The target is a DinB-like domain-containing protein from Bacillota.

Target sequence: MRRYKQRGIIMKENILFQLDMCWQLYLYHMNDLKEAEALWVFNSSGLQVYKQEEGWCIDWPETESYESGPPSIAWTLWHIIYWWSTALDYNFDKGTLKKEDIPWPGSVEKAKATINFLHDKWVSYLIDLSDADYLSKQYAKWPLSDRNFSDTALWLNGELMKNAAEIGYGRFLYRTCAK

Starting binder sequence: MTPLERFRALAREMIEKDSGEGLNELADLHREILDSPDYSPEEKKEASDIMKEVLKSLGLPAVFADGSRRRR

This is the structural model for those sequences.
């Protein structure tokens, strides 16, 4: 009866609530994260970030294999920077960013600062968009095409939850398996 | 200290220490400067150029240095 009259307002507020839940889990797992912990890999074949003469390099998967093992926490942090930067660029700016333009920032401290900045910028757009914008495809160019912005925002909440859980799991592995 | 003076000082500290600490405060100050009628176009351009430098040191694209958000 009365439930449907407030759907637009509830949609935005629920998306923001879920984002904050994911964000708090991310912050929890990032607390006191050390450089050695972040760079550690369970297997040497795991996706990672590594320093070379001209700067930091980032593994790109050509094929996935469970035998490679999990990525490092640092690679997961870079992955958060990648998809948030790309989403902001394609949905709200010129849509010219390439994955090669997004380096590993060089440290956990810098990655934290970068992710905090991207989070606040994304949240500011989520707050400013109207109910009609959430039901429109106008701001839904990446990672989903041909869907409303509300679906894109929910997808990215899912990405953050997934990556936050991976960070936490990586810390459990580090504590129990690294020497 | 004015918003621009604080912005300059925070950016200098971040670059000198090679640190991301304070980035969100820097972004807030940048937006305040860009939105204020009290600053000249030259001062706003300076702030945007400094923001680009800080973002570059963190590996962020300069495209995020415009400080603006969607307008009505």
């Amino acid at each position: 009866m009365r439930r449907y009259k407030q759907r637009g307002i509830i949609m935005k507020e629920n998306i923001l609530f879920q984002l904050d839940m994911c964000w708090q889990l991310y912050l929890y797992h990032m607390n006191d994260l050390k450089e050695a912990e972040a760079l550690w890999v369970f297997n040497s074949s795991g996706l990672q970030v590594y320093k070379q003469e001209e700067g930091w390099c980032i593994d790109w998967p050509e094929t996935e294999s469970y035998e490679s093992g999990p990525p490092s926490i640092a690679w997961t942090l870079w992955h958060i920077i990648y998809w948030w930067s790309t989403a902001l660029d394609y949905n709200f700016d010129k849509g010219t960013l390439k994955k090669e333009d997004i380096p590993w920032p060089g440290s956990v401290e810098k990655a934290k600062a970068t992710i905090n900045f991207l989070h606040d910028k994304w949240v500011s757009y989520l707050i400013d968009l109207s109910d009609a914008d959430y039901l429109s495809k106008q701001y839904a160019k990446w990672p989903l095409s041909d869907r409303n912005f509300s679906d894109t925002a929910l997808w990215l909440n899912g990405e953050l939850m997934k990556n936050a859980a991976e960070i936490g799991y990586g810390r459990f592995l580090y504590r129990t398996c690294a020497k | 200290m004015t918003p621009l003076e604080r912005f300059r000082a925070l950016a200098r500290e971040m670059i000198e220490k090679d640190s991301g600490e304070g980035l969100n405060e820097l972004a807030d100050l940048h937006r305040e400067i860009l939105d204020s009628p009290d600053y000249s176009p030259e001062e706003k351009k300076e702030a945007s150029d400094i923001m680009k430098e800080v973002l570059k040191s963190l590996g962020l694209p300069a495209v995020f240095a415009d400080g603006s958000r969607r307008r009505r």

All structures and outcomes here were computed, and none has been tested by experiment.

The first round made S68G in a binder loop, where the serine had grazed the target's K121 and Y125. Predicted association seemed to hold, and the starting design remained the baseline. Glycine still brushed K121, and although a few contacts elsewhere lapsed, the serine side chain appeared dispensable.

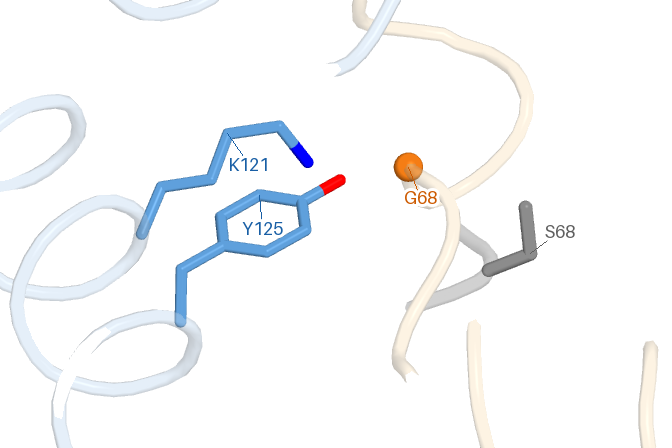
S68G beside the target's K121 and Y125, with the old side chain gray, the new one orange and target residues blue. Throughout, dashed lines are the polar contacts of just the one model drawn; the discussion ignores those that don't recur across predictions.

Round 2 combined E13R + K17E + M51F. The binder's E13 and K17, in helix 1, had no steady target contact, while M51 in helix 3 lay against the target's F117. Predicted affinity roughly matched the baseline, which stood. The swapped charges found no lasting partners, and F51 met F117 as methionine had, with no evident benefit from the ring.

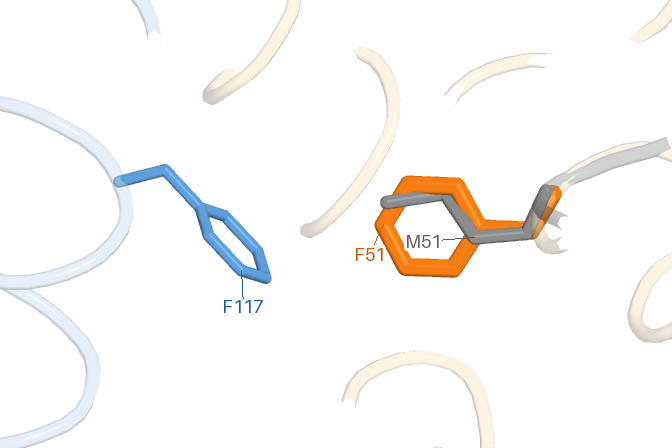
M51F beside the target's F117.

Round 3 introduced E21R + L23V + L55F. The binder's loop residue E21 had made a backbone hydrogen bond to the target's E109, and L23 (helix 2) and L55 (helix 3) had rested on its F117. Predicted affinity improved, making this the baseline. R21 kept the backbone bond, V23 shifted to the target's A113, and F55 stayed on F117. The binder's F64 also gained contact with the target's D89 and L97. Removing a negative charge near E109 may have helped, but no mutation was isolated.

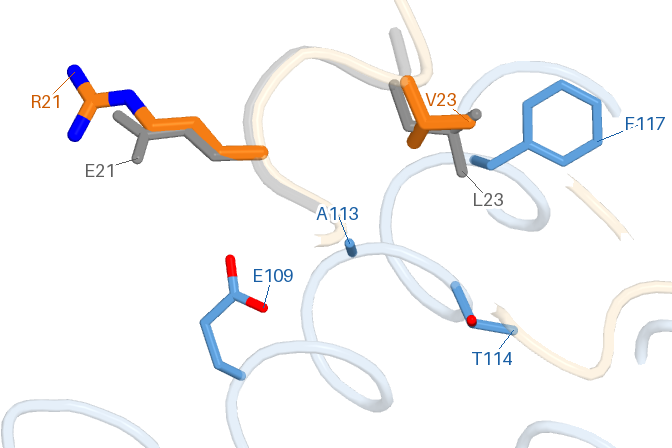
L23V and E21R with the target's E109, A113, T114 and F117.

Round 4 tested F64I in binder helix 4, where the ring had nestled among the target's S85, L88, D89, L97, F117, L118 and K121. The variant was predicted to be looser and was dropped. It could not be placed with confidence, perhaps because a smaller, branched side chain could not fill so broad a site.

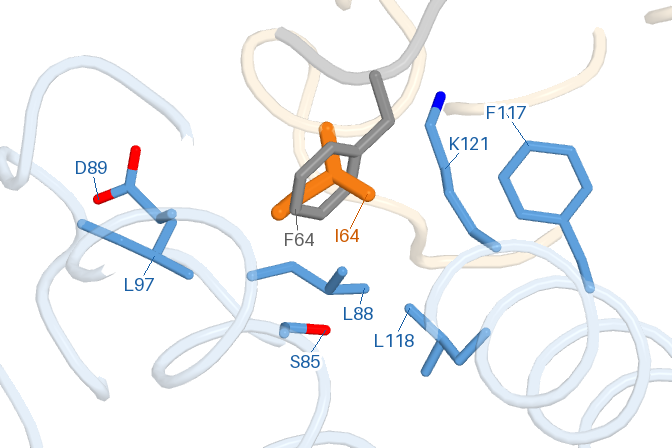
F64I among the target's S85, L88, D89, L97, F117, L118 and K121.

Round 5 made R21Y + V23R + R70M. The binder's R21 had bonded through backbone to the target's E109, V23 had touched its A113, and loop residue R70 had no steady partner in this baseline. The modelled interface bound far worse, and the mutations were discarded. No reliable pose emerged. Forcing arginine into a nonpolar contact at position 23 was one possible cause.

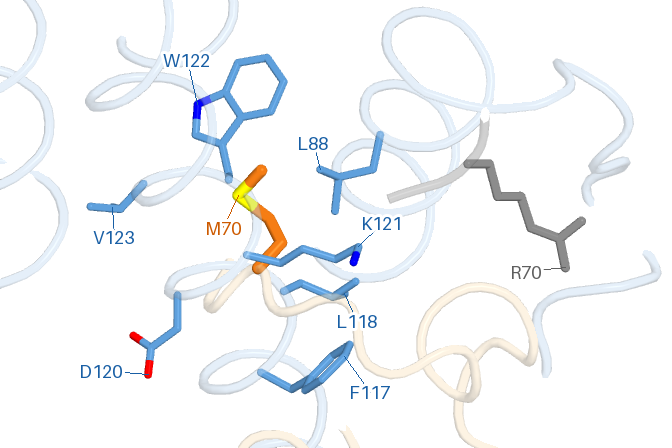
R70M superposed on the baseline pose, with target residues including L88, F117 and K121.

Round 6 tried L58Y + L60M + R70F, again replacing the binder's unpartnered R70. Its L58, in helix 3, had leaned on the target's K110 and made a backbone hydrogen bond to T114, while loop residue L60 had covered the target's T114, F117 and L118. The binder was predicted to be much less sticky, so the baseline stood. Its placement became uncertain, suggesting that one or both leucines supplied a fit that hydrophobicity alone could not replace.

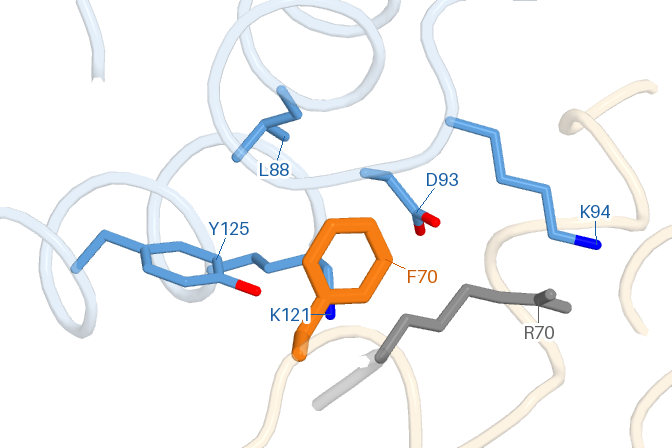
R70F superposed on the baseline pose, with target residues including D93, K121 and Y125.

Round 7 combined S19Y + L58Y + P61G. The binder's loop residues S19 and P61 had, respectively, hydrogen-bonded to the target's E109 and touched its L97, and L58 had lain against its K110. Predicted association deteriorated sharply, and nothing was kept. No dependable structure showed why, though losing the serine's bond, crowding position 58 or loosening the proline loop could each have contributed.

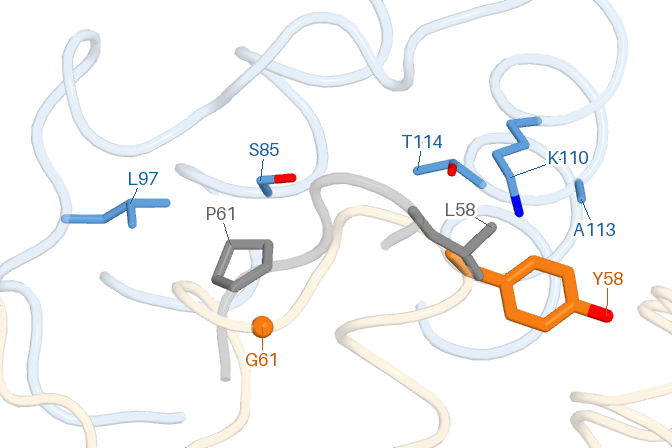
L58Y and P61G with the target's S85, L97, K110, A113 and T114.

Round 8 made L58T + L60Y + R70H, changing the binder's unpartnered arginine and the leucines that met the target's K110, T114, F117 and L118. Predicted affinity fell far below the baseline, which was retained. The pose was again unresolved. Threonine may have been too short and tyrosine too bulky, but their effects could not be separated.

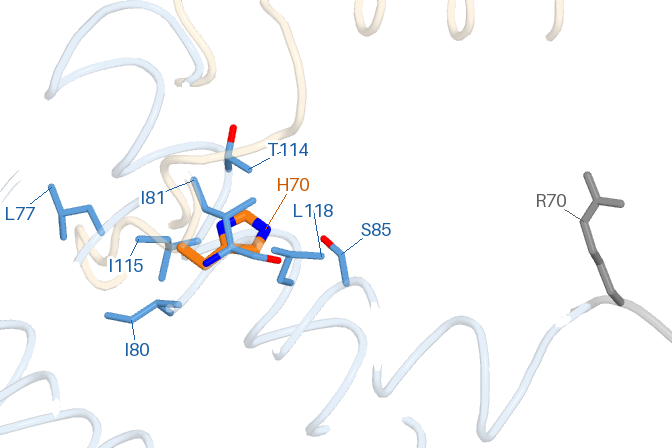
R70H superposed on the baseline pose, with target residues including S85, T114 and L118.

Round 9 tested F55L, restoring the binder's original leucine where phenylalanine had pressed on the target's F117. Predicted affinity improved, and this became the baseline. L55 kept that contact, and the binder's V23 now reached F117 too. The smaller residue probably let its neighbors settle around the target's ring, which suggested that round 3 had gained in spite of L55F.

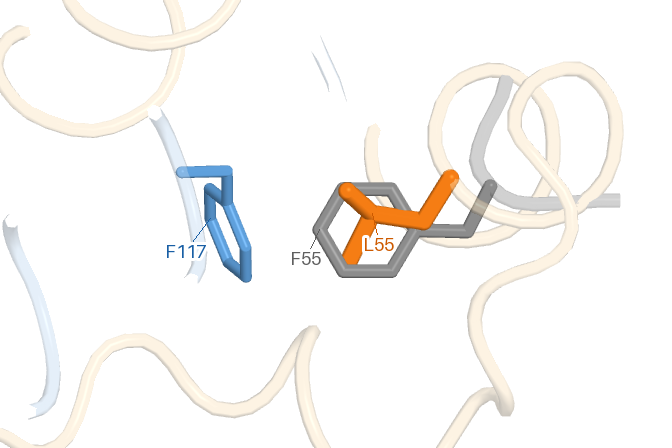
F55L beside the target's F117.

Round 10 introduced L55T + L58W + R71Q. The binder's L55 and L58 had contacted the target's F117 and K110, respectively, and loop residue R71 had formed a salt bridge with its D133. The variant was predicted to be far looser and was set aside. No trustworthy pose was found. Reduced nonpolar cover on F117, a bulky tryptophan and the loss of a charge pair were all plausible causes.

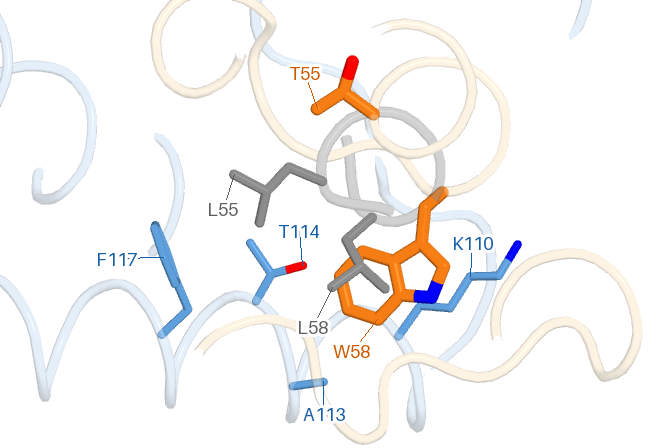
L58W and L55T with the target's K110, A113, T114 and F117.

Round 11 combined V23L + V63S + S68G. The binder's V23 had touched the target's A113 and F117, V63 in helix 4 had rested against its D93, and S68 had skimmed its K121 and Y125. The modelled interface bound far better, and all three mutations entered the baseline. L23 lay on F117, S63 hydrogen-bonded to D93, and G68 lightly touched the target's K121, S124 and Y125. The binder's F64 added a backbone hydrogen bond to K121. A hydroxyl likely suited the aspartate better than valine had, but the credit could not be divided, although S68G alone had earlier made little difference.

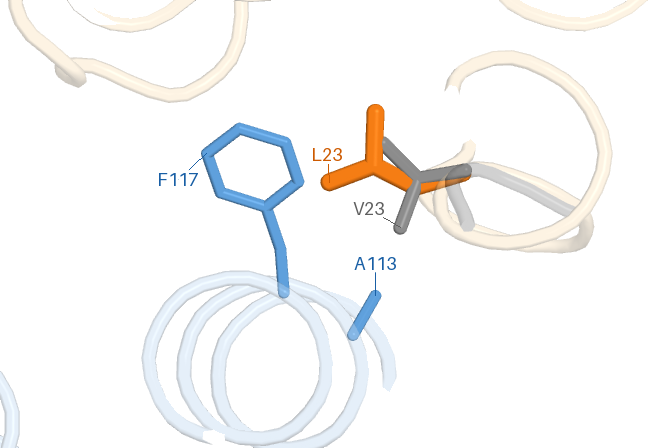
V23L beside the target's A113 and F117.

Round 12 made L60S alone, replacing the binder leucine that spanned the target's T114, F117 and L118. This left the binder far less sticky in the prediction, and leucine was kept. The variant had no well-defined pose, probably because a small polar residue left that largely nonpolar patch uncovered.

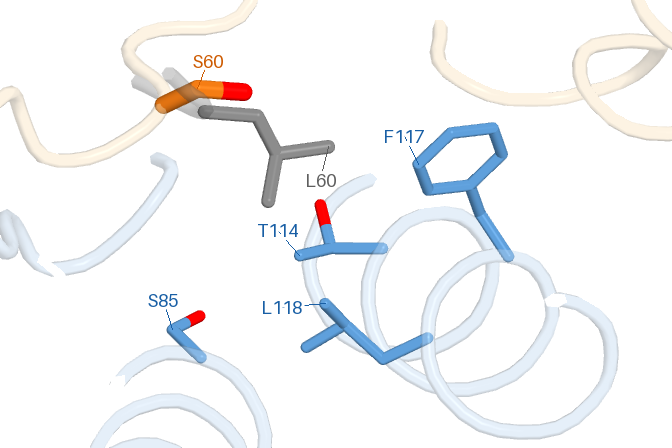
L60S superposed on the baseline pose, with the target's S85, T114, F117 and L118.

Round 13 tried D18L + R21Q + L60Q. The binder's loop residue D18 had formed a salt bridge with the target's K110, R21 had bonded through backbone to its E109, and L60 had covered the patch around its L118. Predicted association weakened greatly, and the baseline stood. No convincing pose remained. Glutamine at position 60 may have shared serine's drawback of polarity, with the missing salt bridge possibly adding to the cost.

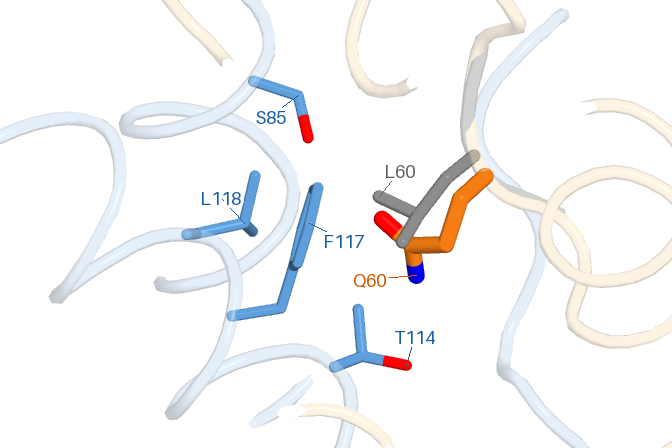
L60Q superposed on the baseline pose, with the target's S85, T114, F117 and L118.

Round 14 combined R21D + N24Y + A27Y. The binder's R21 had its backbone bond to the target's E109. In helix 2, N24 had hydrogen-bonded to the target's D120 and to the backbone of N116 and F117, and A27 had touched that F117. Predicted affinity dropped far below the baseline, and the variant was rejected. D21 put negative charge near E109, and the binder's G20 lost its backbone bond there. Y24 kept the backbone bonds and packed more widely but lost the bond to D120, while Y27 lay on F117. Repulsion and crowding may have outweighed the added contact.

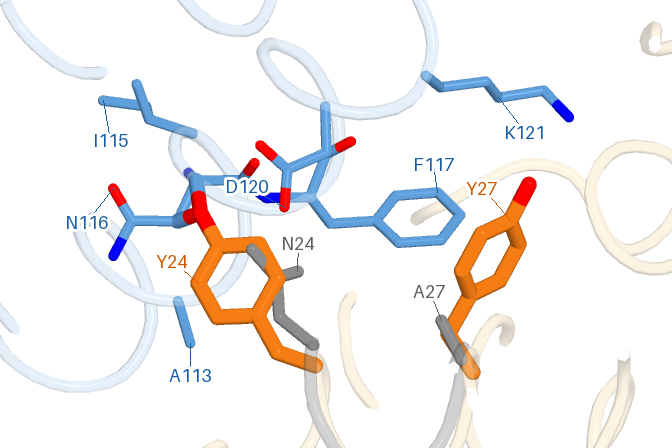
N24Y and A27Y with target residues including N116, F117 and D120.

Round 15 tested A27L, enlarging the binder alanine that sat against the target's F117. Predicted affinity declined, so alanine stayed. L27 still touched F117, but the binder's N24 lost its bonds to the target's backbone and its packing on N116. Despite new contacts elsewhere, the extra bulk probably displaced the asparagine.

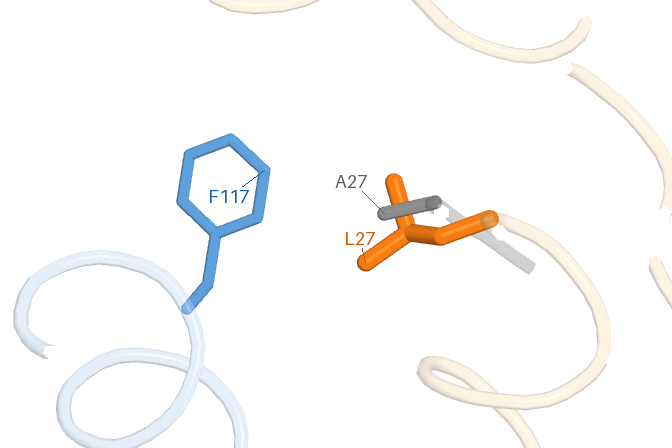
A27L beside the target's F117.

The best design was that of round 11, which differed from the start by E21R + V63S + S68G and was predicted, with a confidently modelled interface, to bind far better.

Final binder sequence: MTPLERFRALAREMIEKDSGRGLNELADLHREILDSPDYSPEEKKEASDIMKEVLKSLGLPASFADGGRRRR

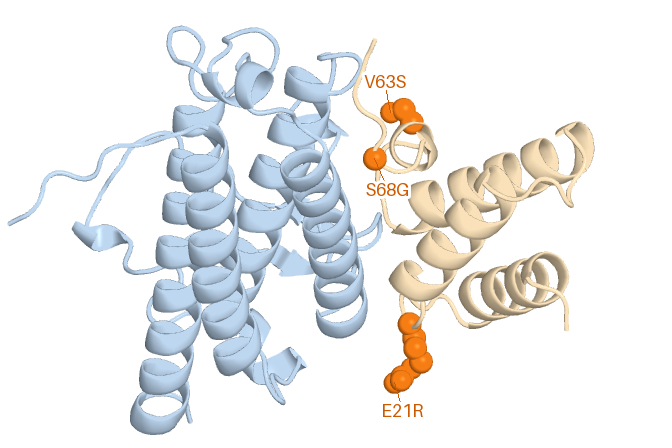
The final complex, with the target pale blue, the binder pale orange and the side chains that differ from the start as orange spheres.

The predictions favored a close nonpolar fit around the target's F117 and L118. Single mutations supported the binder's F64, L60, L55 and a small A27, while L23 and L58 had support only from combined changes. Around this core, the preferred design matched polar groups: binder D18 with target K110, S19 and the adjoining backbone with E109, N24 with D120 and the nearby target backbone, S63 with D93, and R70 with D128. The predictions argued against extra bulk at binder positions 27 and 55, a polar residue at 60, a smaller branched one at 64 and, less certainly, negative charge at 21 beside the target's E109.